User: The target is an AraC family transcriptional regulator from Chitinophaga, possibly a single domain of it: MPVKKTSQDTIRSVGAYIAAHPERRFTIVELSLHFHIRTTALKAAFKAEFGVTIHQYHLQVSMQKARQHLEAGQQVKETALQFGYRHIGNFSRAFKKVHNTPPEAHKQ

The starting binder is an antibody Fv: VH: EVKLVESEGGLVQPGSSMKFSCTASGFTFSNNQMAWVRQVPGKGLEWVANINNDSSIIDYLDSLKSRFIISRDNAKNILYLQMSSLKSEDTATYYCARRWFIILLDYWGQGTTLTVSS VL: DIVMTQSQKFMSTSVGDRVSVTCKASQNILKYLAWYQQKPGQSPKALIYSYDLRDSGVPDRFTGSGSGTDFTLTINNVQSEDLAYFCQQFSSRKLTFGGGTKLEIK

Structure prediction before any mutation:
Amino acid sequence: MPVKKTSQDTIRSVGAYIAAHPERRFTIVELSLHFHIRTTALKAAFKAEFGVTIHQYHLQVSMQKARQHLEAGQQVKETALQFGYRHIGNFSRAFKKVHNTPPEAHKQ
Amino acid sequence: EVKLVESEGGLVQPGSSMKFSCTASGFTFSNNQMAWVRQVPGKGLEWVANINNDSSIIDYLDSLKSRFIISRDNAKNILYLQMSSLKSEDTATYYCARRWFIILLDYWGQGTTLTVSS
Amino acid sequence: DIVMTQSQKFMSTSVGDRVSVTCKASQNILKYLAWYQQKPGQSPKALIYSYDLRDSGVPDRFTGSGSGTDFTLTINNVQSEDLAYFCQQFSSRKLTFGGGTKLEIK
């Protein structure tokens, strides 16, 4: 049974898991259940290991992949839906937060 | 476009202090972690310090933590490195860098040279 | 502390060749590895992150592979410039670089 420190190997595996699924939206509860870590411990250990929150990390991973799709010619609306955004405005705000430019600036 | 511009370097004597600044533009500075990395001429790269977006998490190379202070001013988009009790082994080119995906330094300044010599 | 070793300091090659630059970590770093290119007199430039993902604008002749402790940057169609390549790991908010590998073009 994993104890206290929420082993460094386990937290680093959480980071790798998020990075391997850039289009998937995770909740803290889902990650908690998948990795068998209490939510409070998961949040604390992730921040201690990576220096950012799980949400911040996921946002960067997902918007980088979204940018790659846009640069490859995918439409903004299609890309937003692919990354789980029902409203294109919410996608645009998230994208700008990461890239400091609107998604439309990256289309071909 | 992302730009990182370090302040001018200098020649100082051992025991002196020096402060570098790095002016950032082209991205939301307050949303990004930043780092300082140095390079001794003809040698490899050495990470110096990290600072997260709100300065709540700061990390240093262990051998430097007693003498170097990283800080940031998010209102002015400036990253700082305060160096004290300088030694000849601190002679290097110092780079300001933006951290991306927690691991990557995706944008680097052009570098600024510190020479510590008697 | 995690030590990153690039055992080959110099590699001789020719324009158009395929070369592999290796990087070894002293302990398992999973996929938390980046590669950088540095031209003489310039700052480093990001190539690869998360061990095998190219940064934006990086040509596909650069390929990252490996995992755990052993990582490789493969460079196809080597160009005519002497360039240095560095690996870098991340663990517990700290960064460590390999010593670098310089390509010498004959």

Where does it sit?

Model: It covers a largely helical surface. The light chain (LC) meets target Gln8, Arg12, Ala16 and Ala48 to Gly51. The heavy chain (HC) reaches from target Lys47 and Phe50 across Tyr57 and Gln64 to Asn100. Numbering is sequential along each chain, not by an antibody scheme. All structures and binding effects here are computed, and experiments would be needed to confirm them.

User: What does HC Ile102Pro do?

Model: It is predicted to boost binding, and becomes the template. Both side chains rest against target Phe50 and Tyr57, so proline may help by stiffening CDR-H3. Elsewhere, LC Ser56 gains a hydrogen bond to target Glu71, while HC Gly26 loses its backbone bond to target Asn100.

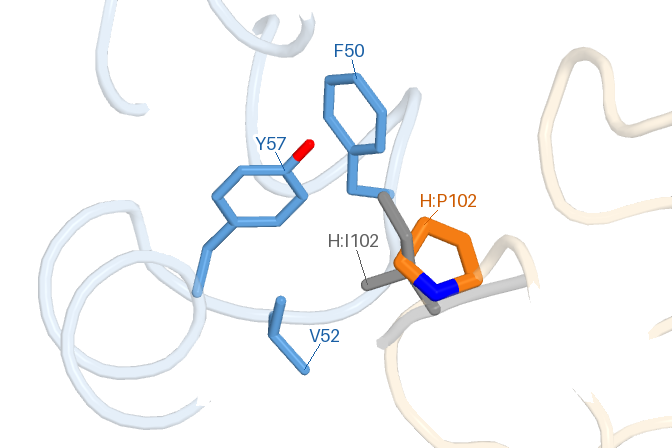
HC Ile102Pro beside target Phe50, Val52 and Tyr57, with the old side chain gray, the new one orange and target residues blue. Throughout, dashed lines are the polar contacts of just the one model drawn; a bond that most other predictions lack is treated as absent in the text.

User: And LC Ser91Thr, in CDR-L3?

Model: Predicted binding is about the same, so serine stays. The slightly bulkier threonine trades a hydrogen bond to target Gln8 for packing against target Arg12, apparently an even exchange.

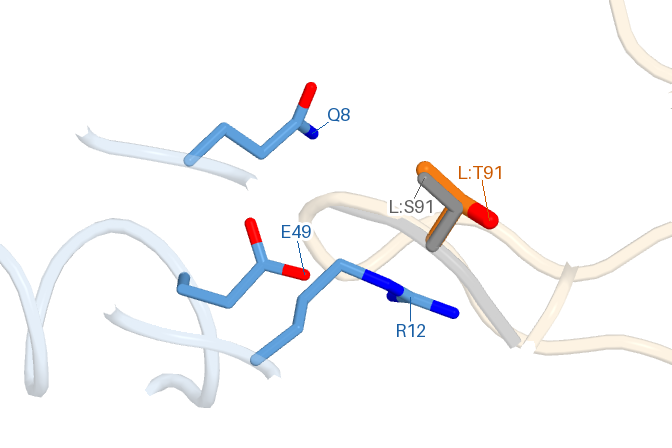
LC Ser91Thr near target Gln8, Arg12 and Glu49.

User: What about HC Trp100Tyr?

Model: The modelled interaction holds steady, and the template keeps tryptophan. This CDR-H3 ring lies against target Gln60, Gln64 and Val98. Tyrosine retains the latter two contacts and hydrogen-bonds to Gln64, suggesting that either aromatic suits the patch.

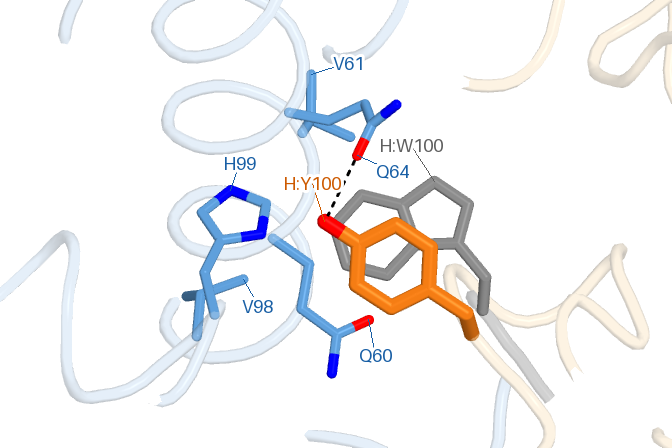
HC Trp100Tyr among target Gln60, Gln64, Val98 and His99.

User: How does LC Leu30Asp fare?

Model: It is expected to bind about equally well, and is not carried forward. In CDR-L1, leucine leans on target Arg12, whereas aspartate forms a salt bridge with it. The cost of stripping water from the charges may offset their attraction.

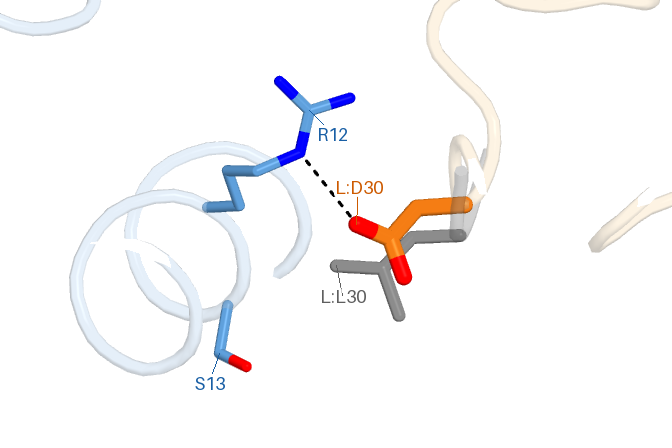
LC Leu30Asp beside target Arg12 and Ser13.

User: And LC Tyr32Ile, in the same loop?

Model: This is predicted to diminish binding sharply, so tyrosine stays. Tyrosine packs against target Arg12 and Phe50 and hydrogen-bonds to the target backbone at Arg12 and Ala16. Isoleucine has neither ring nor hydroxyl, a plausible cause, though the variant cannot be placed reliably enough to read its contacts.

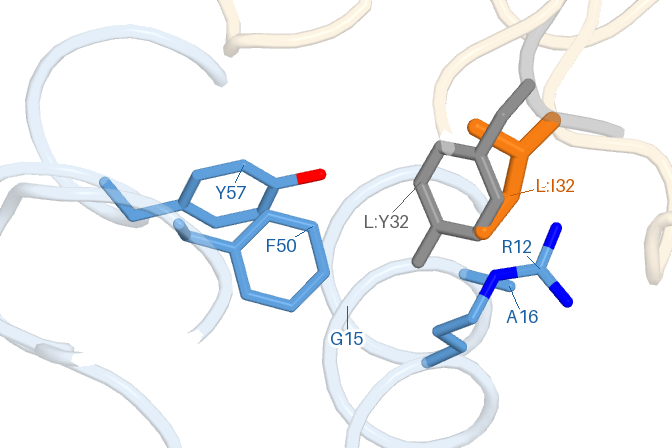
LC Tyr32Ile with target Arg12, Ala16 and Phe50.

User: What happens with LC Leu30Ser?

Model: Predicted binding hardly moves, and leucine remains. The small serine gives up the packing against target Arg12 and finds no lasting partner, which suggests that this contact contributes little.

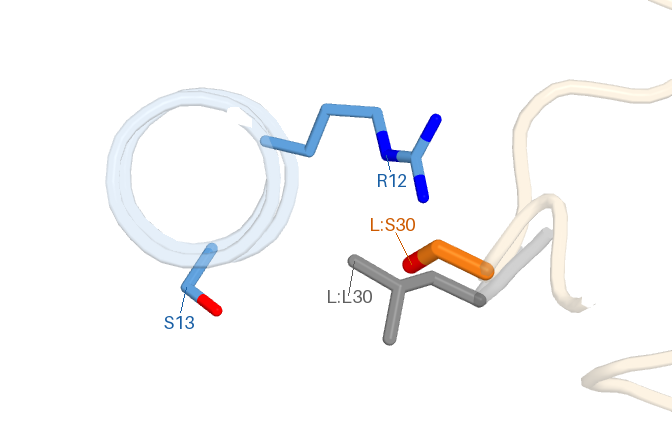
LC Leu30Ser near target Arg12 and Ser13.

User: What about LC Tyr32Ala?

Model: It is expected to be a much weaker binder, and is set aside. No dependable bound arrangement emerges. A methyl group presumably cannot replace tyrosine's hydrogen bonds or fill its space against target Arg12 and Phe50.

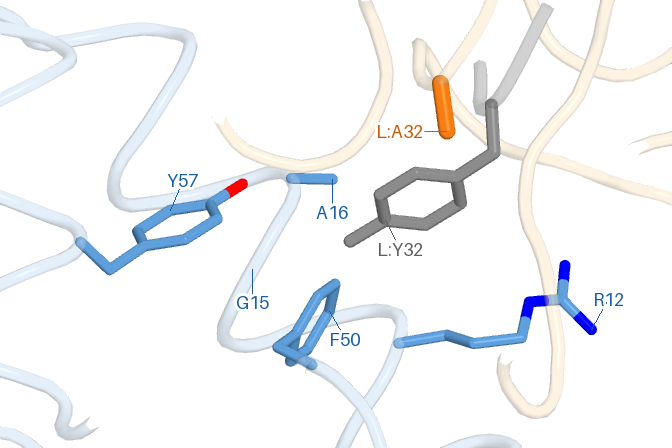
LC Tyr32Ala with target Arg12, Ala16 and Phe50.

User: And LC Ser56Ala, in CDR-L2?

Model: The modelled interaction is essentially unchanged, so the template stands. Removing the hydroxyl removes the hydrogen bond to target Glu71, leaving alanine just grazing that helix. The bond appears dispensable.

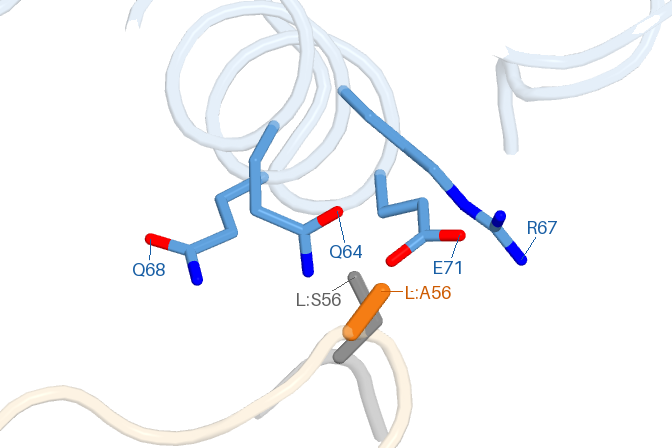
LC Ser56Ala near target Gln64, Arg67, Gln68 and Glu71.

User: What does HC Ile57Glu do?

Model: It leaves predicted binding level, and is not kept. In CDR-H2, isoleucine rests on target Lys47 and Gly51. Glutamate could in principle pair with the lysine, but only brushes it.

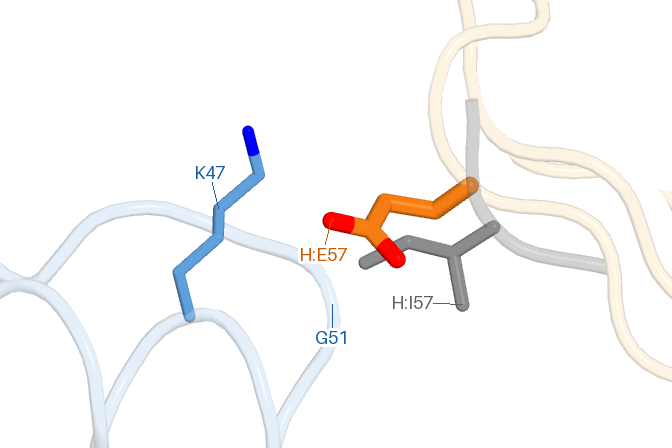
HC Ile57Glu beside target Lys47 and Gly51.

User: How about HC Gln33Trp + LC Leu53Asn?

Model: The modelled interaction gets stronger, and this variant becomes the template. In CDR-H1, glutamine hydrogen-bonds to the backbone of target Phe50 and touches target Gly51 and Val52. Tryptophan keeps only Gly51, whose lack of a side chain may let a broad ring lie close. In CDR-L2, leucine has no consistent contact, while asparagine skims target Gln68.

Neighbours adjust too: HC Phe101 gains target Val52 and LC Tyr49 gains target Gln64, while HC Pro102 leaves target Phe50. Neither substitution can be credited alone.

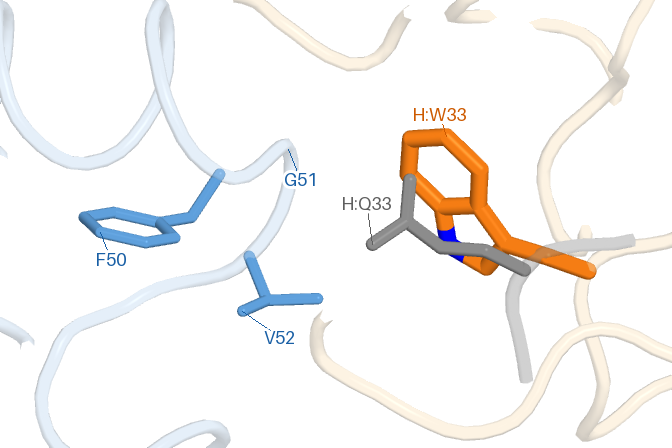
HC Gln33Trp beside target Phe50, Gly51 and Val52.

User: And LC Tyr32Thr + LC Ser91Trp?

Model: The pair is predicted to diminish binding, and is dropped. The binder shifts, with threonine touching only target Ala16 and tyrosine's hydrogen bonds gone. Tryptophan replaces serine's bond to target Gln8 with packing along target Asp9, Arg12, Ser13 and Ala16. Losing tyrosine is the likely cost, given the single substitutions there, but the two effects are not separated.

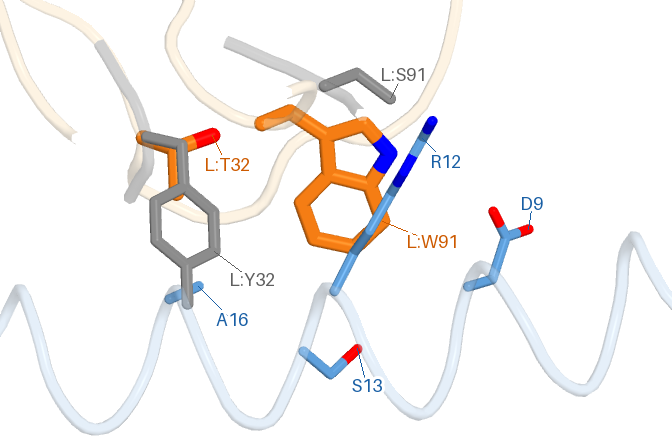
LC Tyr32Thr + LC Ser91Trp near target Asp9, Arg12, Ser13 and Ala16, with the old binder laid onto the new pose.

User: What about HC Asn53Pro?

Model: No appreciable change in binding is predicted, and asparagine stays. Neither residue makes sustained contact with the target from this CDR-H2 position.

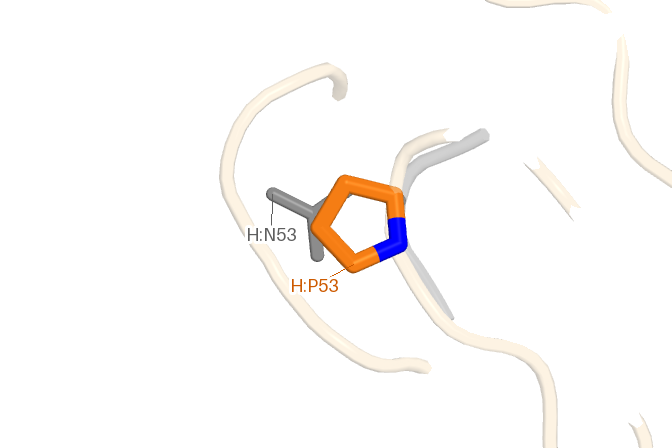
HC Asn53Pro, with no target residue close enough to draw.

User: How does HC Pro102Gly + LC Ser91Gly fare?

Model: The modelled interaction gets far weaker, so the template keeps both residues. Proline packs against target Tyr57 and serine bonds to target Gln8, whereas the variant has no trustworthy placement. Glycines remove both side chains and may loosen both CDR3 loops, though each one's share is unknown.

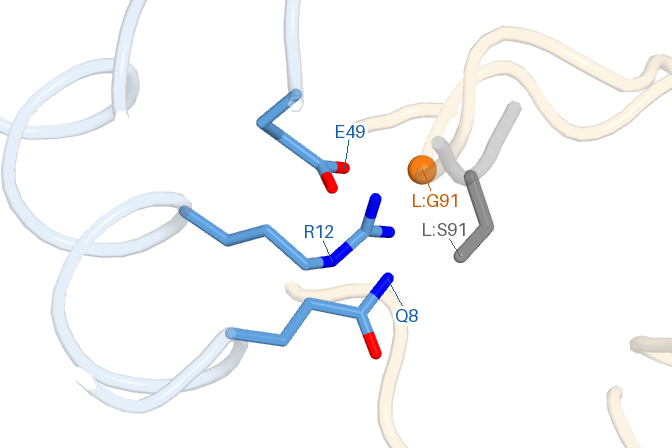
LC Ser91Gly near target Gln8, Arg12 and Glu49, with the variant laid onto the earlier design's pose.

User: And LC Arg93Val?

Model: This variant is expected to be a weaker binder, and is not kept. In CDR-L3, arginine hydrogen-bonds to the backbone of target Ala48, lies along target Phe50 and Gly51, and pairs backbone to backbone with target Glu49. With valine the binder sits differently, bringing this position against target Gln64. Arginine's reach and polar tip probably help set the orientation.

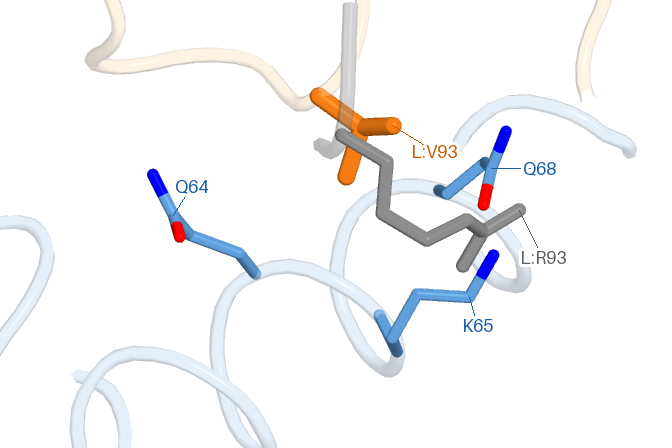
LC Arg93Val near target Gln64, Lys65 and Gln68, with the old binder laid onto the new pose.

User: What does LC Tyr51Ala do?

Model: It is expected to make a stronger binder, and joins the template. Neither residue at this CDR-L2 position consistently touches the target, so the contacts do not explain the gain.

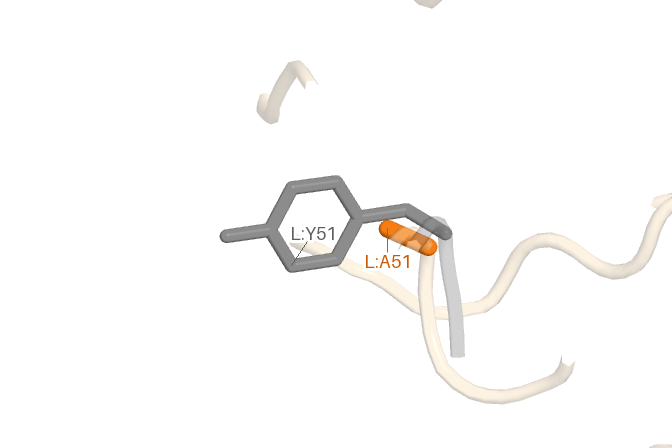
LC Tyr51Ala, with no target residue close enough to draw.

User: What about LC Tyr32Met?

Model: A large drop in binding is predicted, so tyrosine remains. Methionine packs against target Gly15, Ala16 and Phe50 but lacks tyrosine's bonds to the target backbone. Hydrogen bonds from LC Phe90 to target Arg12 and LC Ser91 to target Gln8 also disappear. Hydrophobic contact alone seems insufficient here.

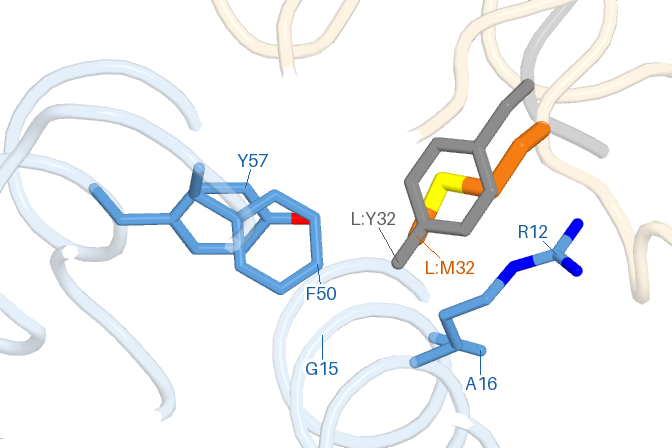
LC Tyr32Met among target Arg12, Gly15, Ala16 and Phe50.

User: And LC Tyr49Pro + LC Arg54Lys?

Model: Computed binding is comparable, and the template is unchanged. The framework tyrosine packs against target Gln64 and hydrogen-bonds to target Gln68, while proline does neither. In CDR-L2, arginine's backbone bond to target Gln68 fades to a glancing contact with lysine. New packing of LC Phe90 against target Arg12 and Glu49 may compensate, or the lost contacts may matter little.

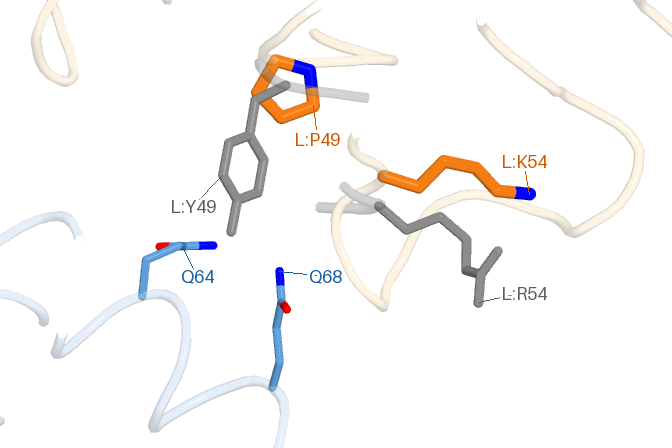
LC Tyr49Pro + LC Arg54Lys near target Gln64 and Gln68.

User: Which design ranks highest overall?

Model: The one carrying HC Gln33Trp + HC Ile102Pro + LC Tyr51Ala + LC Leu53Asn, which is expected to be a much stronger binder than the start and has a confidently modelled interface.

Its sequence is: VH: EVKLVESEGGLVQPGSSMKFSCTASGFTFSNNWMAWVRQVPGKGLEWVANINNDSSIIDYLDSLKSRFIISRDNAKNILYLQMSSLKSEDTATYYCARRWFPILLDYWGQGTTLTVSS VL: DIVMTQSQKFMSTSVGDRVSVTCKASQNILKYLAWYQQKPGQSPKALIYSADNRDSGVPDRFTGSGSGTDFTLTINNVQSEDLAYFCQQFSSRKLTFGGGTKLEIK

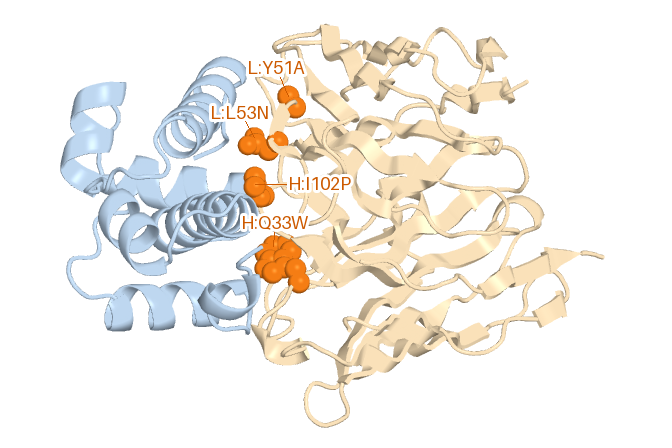
The whole final complex, with the target pale blue, the binder pale orange and side chains that differ from the start as orange spheres.

User: What does this target want from a binder?

Model: Most clearly, the predictions favor LC Tyr32, whose ring meets target Arg12 and Phe50 while its hydroxyl can bond to the target backbone. They also favor the long, polar LC Arg93 along target Ala48 to Gly51. On the HC, they favor a rigid Pro102 against target Tyr57 and accept tryptophan or tyrosine at 100 against target Gln64 and Val98. HC Trp33 over target Gly51 is favored together with LC Asn53, and a small alanine is preferred at LC 51.

LC 30, LC 56 and HC 57 tolerate the substitutions tried, and adding a negative charge near target Arg12 or Lys47 brings no predicted gain. The changes to avoid are aliphatic replacements for LC Tyr32, valine at LC 93, and glycines at HC 102 and LC 91 together.